Interface replacements in an antibody Fv against a cadmium resistance regulatory protein

The target was the cadmium resistance regulatory protein from Bacillota: MDVLDKADITCDQTLVETDKVIKVSDFLDKPNIKKYFYALSKISDEKKLKIVFSLIAQESLCVCDIAYILDCSIATASHHLRKLYDENILGREKRGKMAYYFIKDDDLKELFAQLNK

The starting Fv, with its heavy (HC) and light (LC) chains each numbered sequentially, was: VH: DVQLQESGPSLVKPSQTLSLTCSVTGDSVANEDWSWIRKFPGNRLEYMGYVLIDGSTGYNPSLKSRISITRDTSKNQYYLDLNSVTTEDTATYYCANDPLDYWGQGTLVTVSA VL: DIVLTQSPATLSVTPGNSVSLSCRASQSIKIDLHWYQQKSHESPRLLIKYKNRLQSGIPSRFSGSGSGTDFTLSINSVETEDFGMYFCQQDYNGKYTFGGGTKLEIK

All structures and binding outcomes described here were predicted by computation, and none was measured in an assay.

In round 1, HC L52Q/D98W/D101W lowered the predicted affinity relative to the starting design, the first incumbent. HC L52 had rested against target R82, HC D98 had formed a salt bridge with the same arginine, and HC D101 had lain against target K94. The variant could not be placed reliably on the target. Exchanging acids for bulky indoles beside basic residues plausibly spoiled the fit, although no single replacement could be blamed.

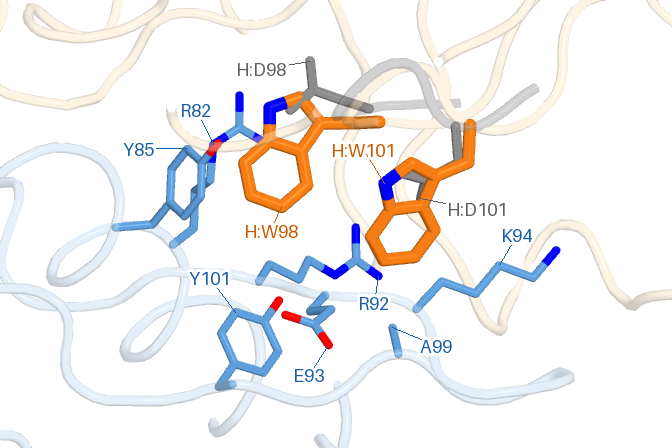
HC D98W/D101W near target R82, R92 and K94, with old side chains in gray, new ones in orange and target residues in blue. Only one of the repeated predictions is pictured each time, with dashes for its possible hydrogen bonds; the text follows the consensus of the predictions, so the two can differ.

Introduced into the incumbent in round 2, HC D33W/D54L with LC K49A produced a loss in predicted binding. The original contacts were all polar: HC D33 paired with target R92, HC D54 hydrogen-bonded to target H79, and LC K49 bonded to the backbone of target R92. No dependable complex emerged. The nonpolar substitutes presumably could not reproduce these bonds, but their separate effects were unresolved.

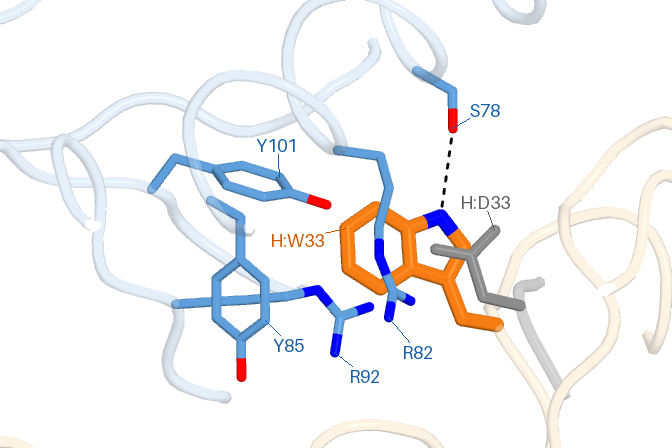
HC D33W with target R82, Y85 and R92.

In round 3, with HC P99R and LC Y92E/N93D, the modelled hold on the target was weaker. HC P99 had packed against target R92, while LC Y92 leaned on target N88 and LC N93 hydrogen-bonded to it. The variant's binding geometry was uncertain. Repulsion between the new arginine and target R92 was one possible cause, and the adjacent new acids near target N88 were another.

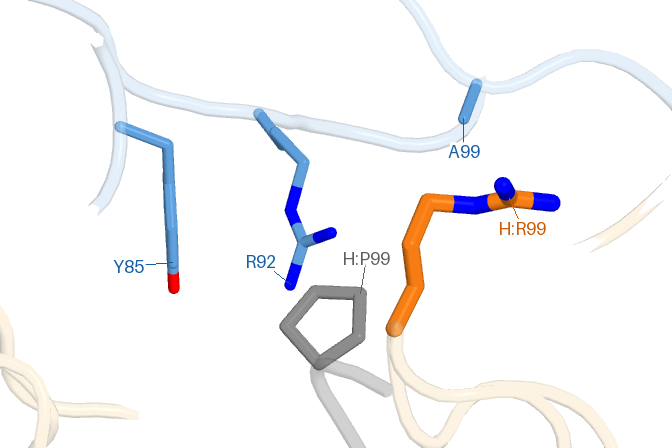
HC P99R with target Y85, R92 and A99.

HC P99Y, in round 4, was predicted to come out far ahead of the incumbent. Where proline had met only target R92, tyrosine reached from CDR-H3 across target R92, E93, K94 and A99 and hydrogen-bonded to target Y101. LC D91 also gained packing against target Y85, and LC Y96 a hydrogen bond to target R92. The flat ring appeared to fill unused space along the target's strands, where long charged side chains offer aliphatic stems for packing. The replacement was carried forward.

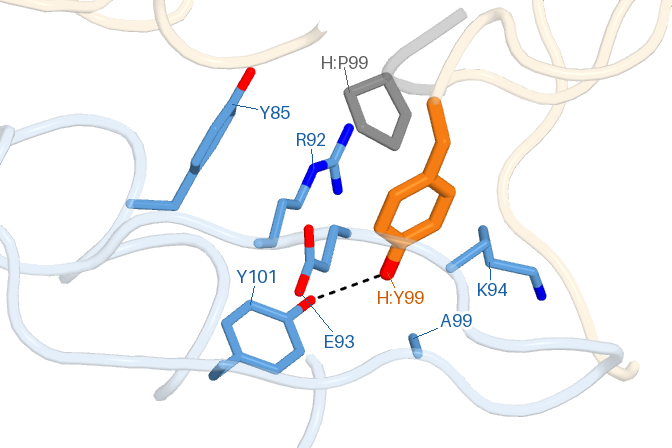
HC P99Y with target R92, E93, K94, A99 and Y101.

Assessed against the target in round 5, LC Y50I showed a large loss in computed affinity. This CDR-L2 tyrosine had covered target G91 and F102 while hydrogen-bonding to the backbone of target R92. With isoleucine, no convincing bound arrangement was found. A short branched side chain has neither an aromatic face nor a hydroxyl, and either absence could have mattered.

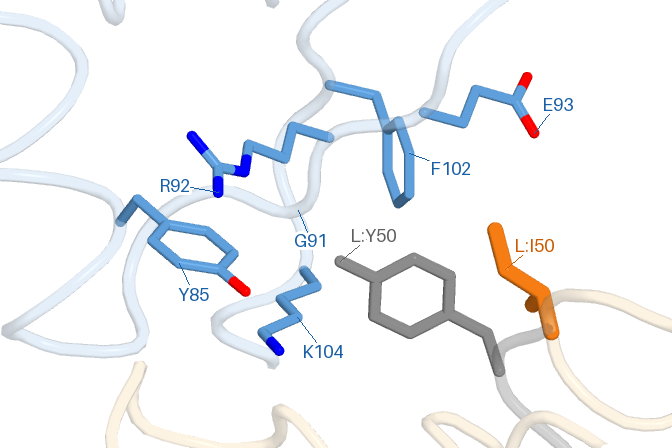
LC Y50I with target G91, R92 and F102.

For HC Y102F, in round 6, the predicted affinity held steady. The tyrosine, at the end of CDR-H3, had only grazed target K94, and phenylalanine made no persistent contact. The hydroxyl seemed to contribute little, and the incumbent was retained.

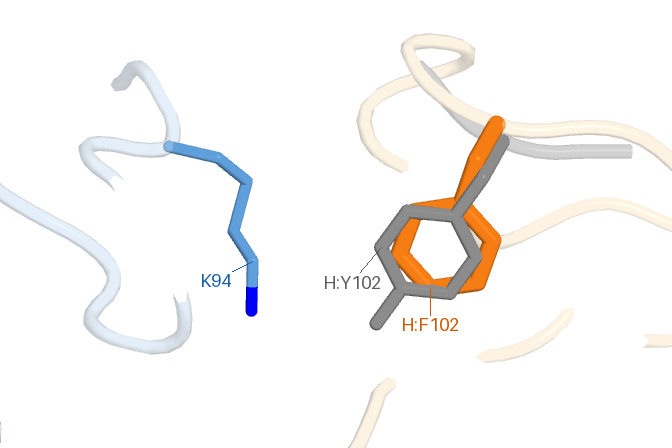
HC Y102F with target K94.

In round 7, LC Y92W raised the predicted affinity. Both the old and the new ring in CDR-L3 lay against N88, in a loop of the target. The broader indole may have covered the asparagine's planar amide more fully, although the unchanged contact did not itself explain the gain. This variant became the incumbent.

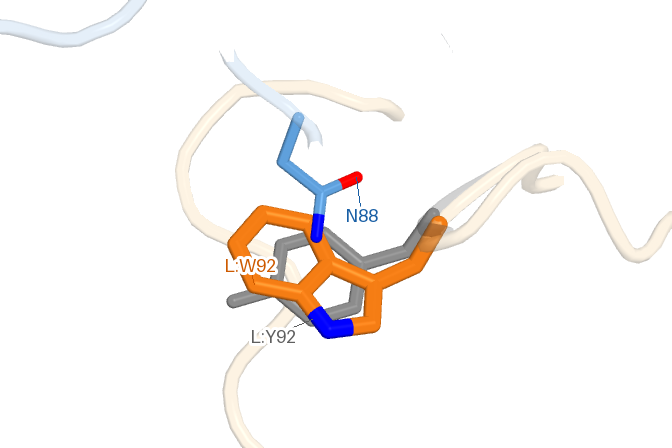
LC Y92W with target N88.

Introduced in round 8, LC G94I produced a loss in modelled binding. Glycine had lightly brushed target R82, Y85 and D86, whereas isoleucine brushed only R82. The neighbouring LC N93 lost its backbone and side-chain hydrogen bonds to target N88, although LC W92 gained a backbone bond to that residue. A beta-branched side chain probably disturbed a CDR-L3 conformation that glycine had allowed.

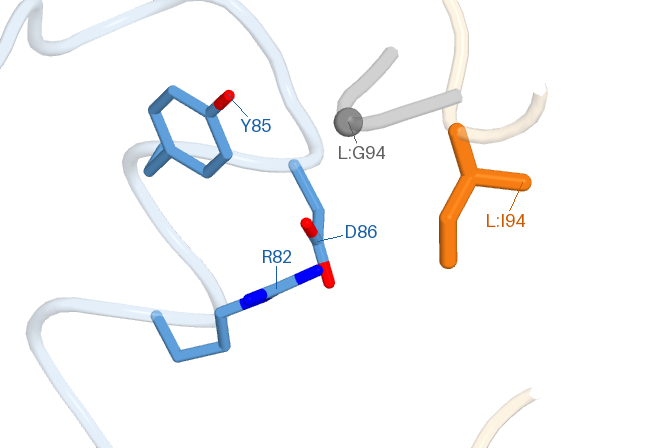
LC G94I with target R82, Y85 and D86.

In the HC N31L/E32L/L52I variant of round 9, the predicted hold on the target was stronger. HC N31 had lacked a stable partner, but leucine there reached target M98. HC L32 gave up the glutamate's salt bridge to target K94 and instead packed against K94 and M98, while HC I52 kept the contact with target R82.

Elsewhere, HC D27 took over the pairing with target K94, HC I53 reached target V63, and the LC G94 backbone bonded to target R82. HC D54 lost its bond to target H79, and HC Y99 lost its contact with target E93 and its bond to target Y101. A new hydrophobic patch around the methionine was a reasonable explanation for the gain, but no replacement was examined alone. All three were carried forward.

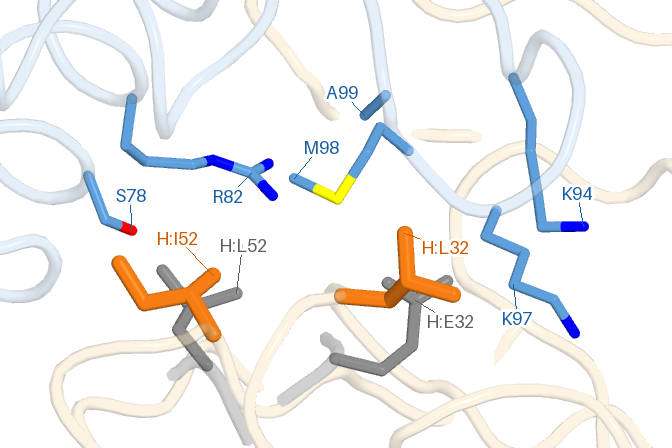
HC E32L/L52I with target R82, K94 and M98.

HC Y50Q, in round 10, was expected to fall far behind the incumbent. The CDR-H2 tyrosine had packed against R82 on a target helix, which glutamine scarcely reached. The contact of HC L31 with target M98 and the bond from LC K49 to target R92 also disappeared. An aromatic face suits the flat guanidinium group of arginine, and removing that support may have shifted the wider interface.

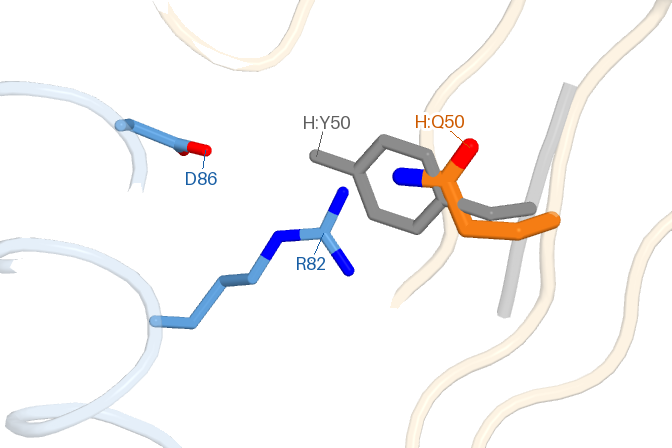
HC Y50Q with target R82 and D86.

Assessed in round 11, HC D54S with LC W92L/Y96S showed a large loss in predicted affinity. HC S54 still touched target A75, and LC L92 still touched target N88. LC S96, however, kept neither the tyrosine's hydrogen bonds to target Y85 and R92 nor its packing against Y85. CDR-H1 also lost contacts with target K94 and M98, although HC D101 gained a salt bridge to that lysine. Shortening LC Y96 was the most visible disruption, but its share of the loss was not isolated.

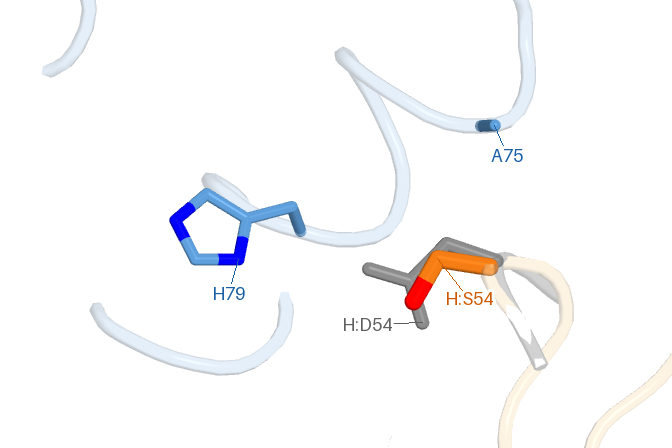
HC D54S with target A75 and H79.

For LC I31M, in round 12, the computed affinity was essentially unchanged. Both side chains made only glancing contact with target K104, consistent with a peripheral position in CDR-L1. The bond from LC K49 to the backbone of target R92 disappeared without evident cost. The replacement was not adopted.

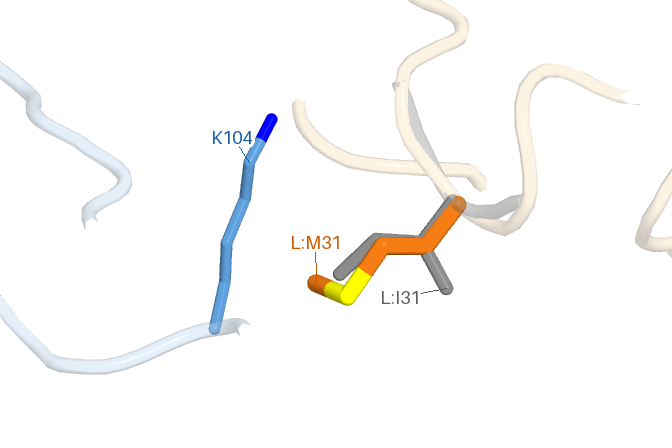
LC I31M with target K104.

In round 13, HC I53H sharply lowered the predicted affinity. Isoleucine in CDR-H2 had nestled against V63, I74 and S78 on the target's helices, and histidine kept only I74 and S78. HC L31 also parted from target M98, and LC G94 lost its backbone bond to target R82. A flat, polar imidazole probably suited this largely aliphatic patch less well than a branched hydrocarbon.

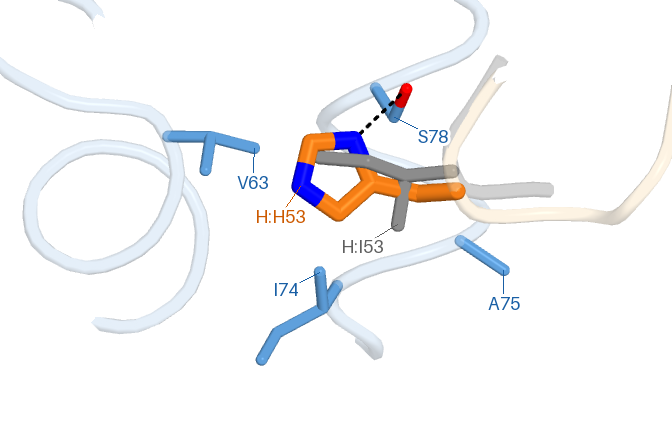
HC I53H with target V63, I74 and S78.

Introduced in round 14, HC Y102S produced no appreciable change in predicted binding. The tyrosine's marginal contact with target K94 vanished, and serine found no lasting partner. Together with round 6, this suggested that binding depended on neither the ring nor its hydroxyl. The incumbent again stood.

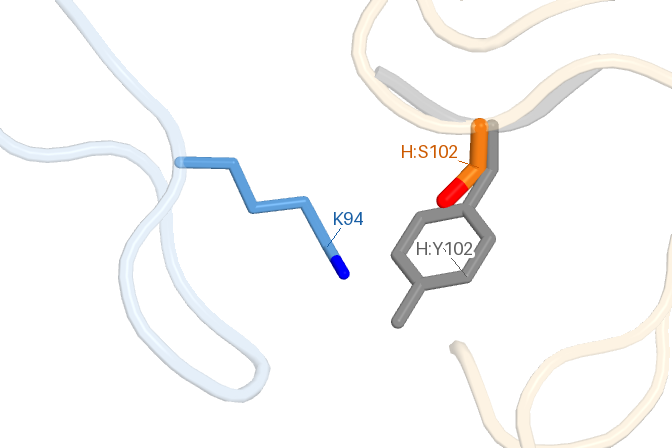
HC Y102S with target K94.

In the LC D91R variant of round 15, the modelled hold on the target was much weaker. The CDR-L3 aspartate had both packed against and hydrogen-bonded to target Y85. Arginine kept the packing and formed a salt bridge with target D86, but lost the hydrogen bond and brought positive charge close to target R82 and R92. The bonds from LC G94 and LC Y96 to those arginines were lost as well. Repulsion and crowding apparently outweighed both the new bridge and another gained between HC D33 and target R82.

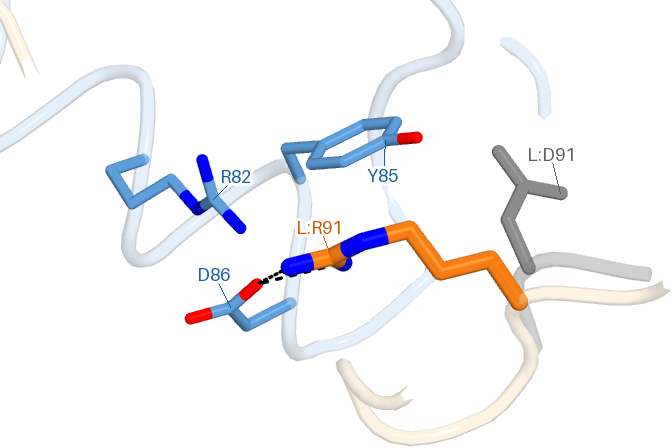
LC D91R with target R82, Y85 and D86.

HC Y99W, in round 16, was predicted to finish far behind the incumbent. Tryptophan still lay against target R92 and A99 but exchanged target K94 for E93. HC L31 and HC L32 both lost target M98, and LC K49 lost its bond to target R92. The indole may have been too wide for a space that tyrosine filled well, displacing the nearby CDR-H1 loop.

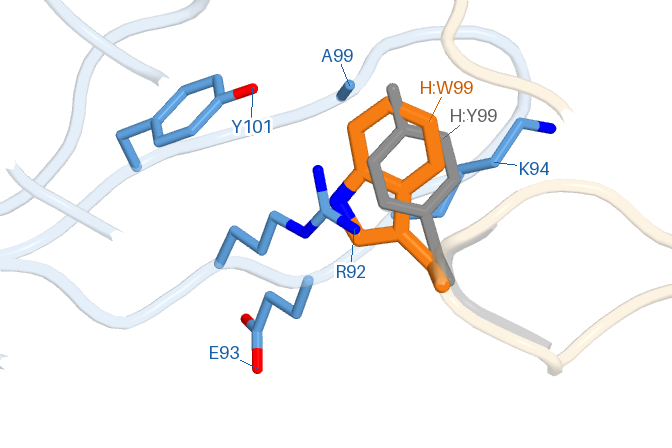
HC Y99W with target R92, E93, K94 and A99.

Assessed in round 17, LC K49Q showed about the same computed affinity as the incumbent. The framework lysine had hydrogen-bonded to the backbone of target R92, whereas glutamine merely skimmed target R92 and E93. As in round 12, this bond appeared dispensable, which made its removal a less likely cause of the loss in round 2. The replacement was not kept.

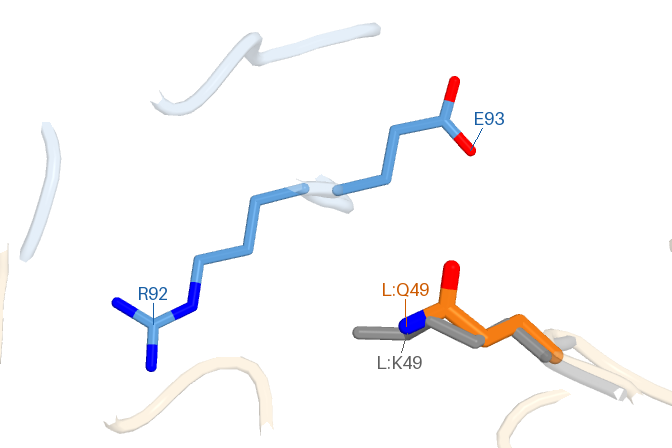
LC K49Q with target R92 and E93.

The best design overall was the incumbent from round 9, carrying HC N31L/E32L/L52I/P99Y and LC Y92W. Its interface was modelled with confidence, and its predicted binding was far better than that of the starting design.

Its sequence was: VH: DVQLQESGPSLVKPSQTLSLTCSVTGDSVALLDWSWIRKFPGNRLEYMGYVIIDGSTGYNPSLKSRISITRDTSKNQYYLDLNSVTTEDTATYYCANDYLDYWGQGTLVTVSA VL: DIVLTQSPATLSVTPGNSVSLSCRASQSIKIDLHWYQQKSHESPRLLIKYKNRLQSGIPSRFSGSGSGTDFTLSINSVETEDFGMYFCQQDWNGKYTFGGGTKLEIK

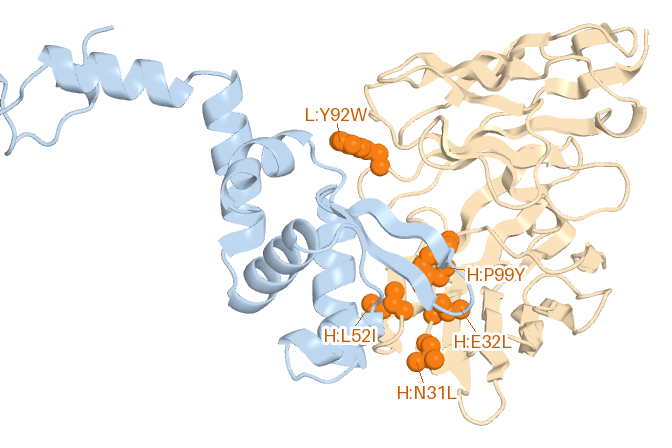
The whole final complex, with the target in pale blue, the binder in pale orange and side chains that differ from the start as orange spheres.

Taken together, the predictions favored a binder that surrounded target R82, Y85 and R92 with acids and tyrosines. HC D33 and HC D98 supplied salt bridges to the arginines, HC Y50 supported target R82, and LC D91 and LC Y96 hydrogen-bonded to target Y85. Along the target's strands, tyrosine was strongly preferred over proline or tryptophan at HC 99, and over isoleucine at LC 50. The support for HC D33, HC D98 and LC Y96 was less direct, since each was replaced only in combination.

Around this centre, the predictions favored a branched aliphatic side chain at HC 53 against target V63 and I74, tryptophan at LC 92 against target N88, and glycine at LC 94. Leucines at HC 31 and HC 32 beside target M98 were favored as a set with isoleucine at HC 52. HC 102, LC 31 and LC 49 tolerated the single replacements tried but offered no gain. The models argued against positive charge near the target's central arginines, removal of the well-packed tyrosine rings, a polar residue on the aliphatic helical patch, and bulk beyond glycine at LC 94 or beyond tyrosine at HC 99.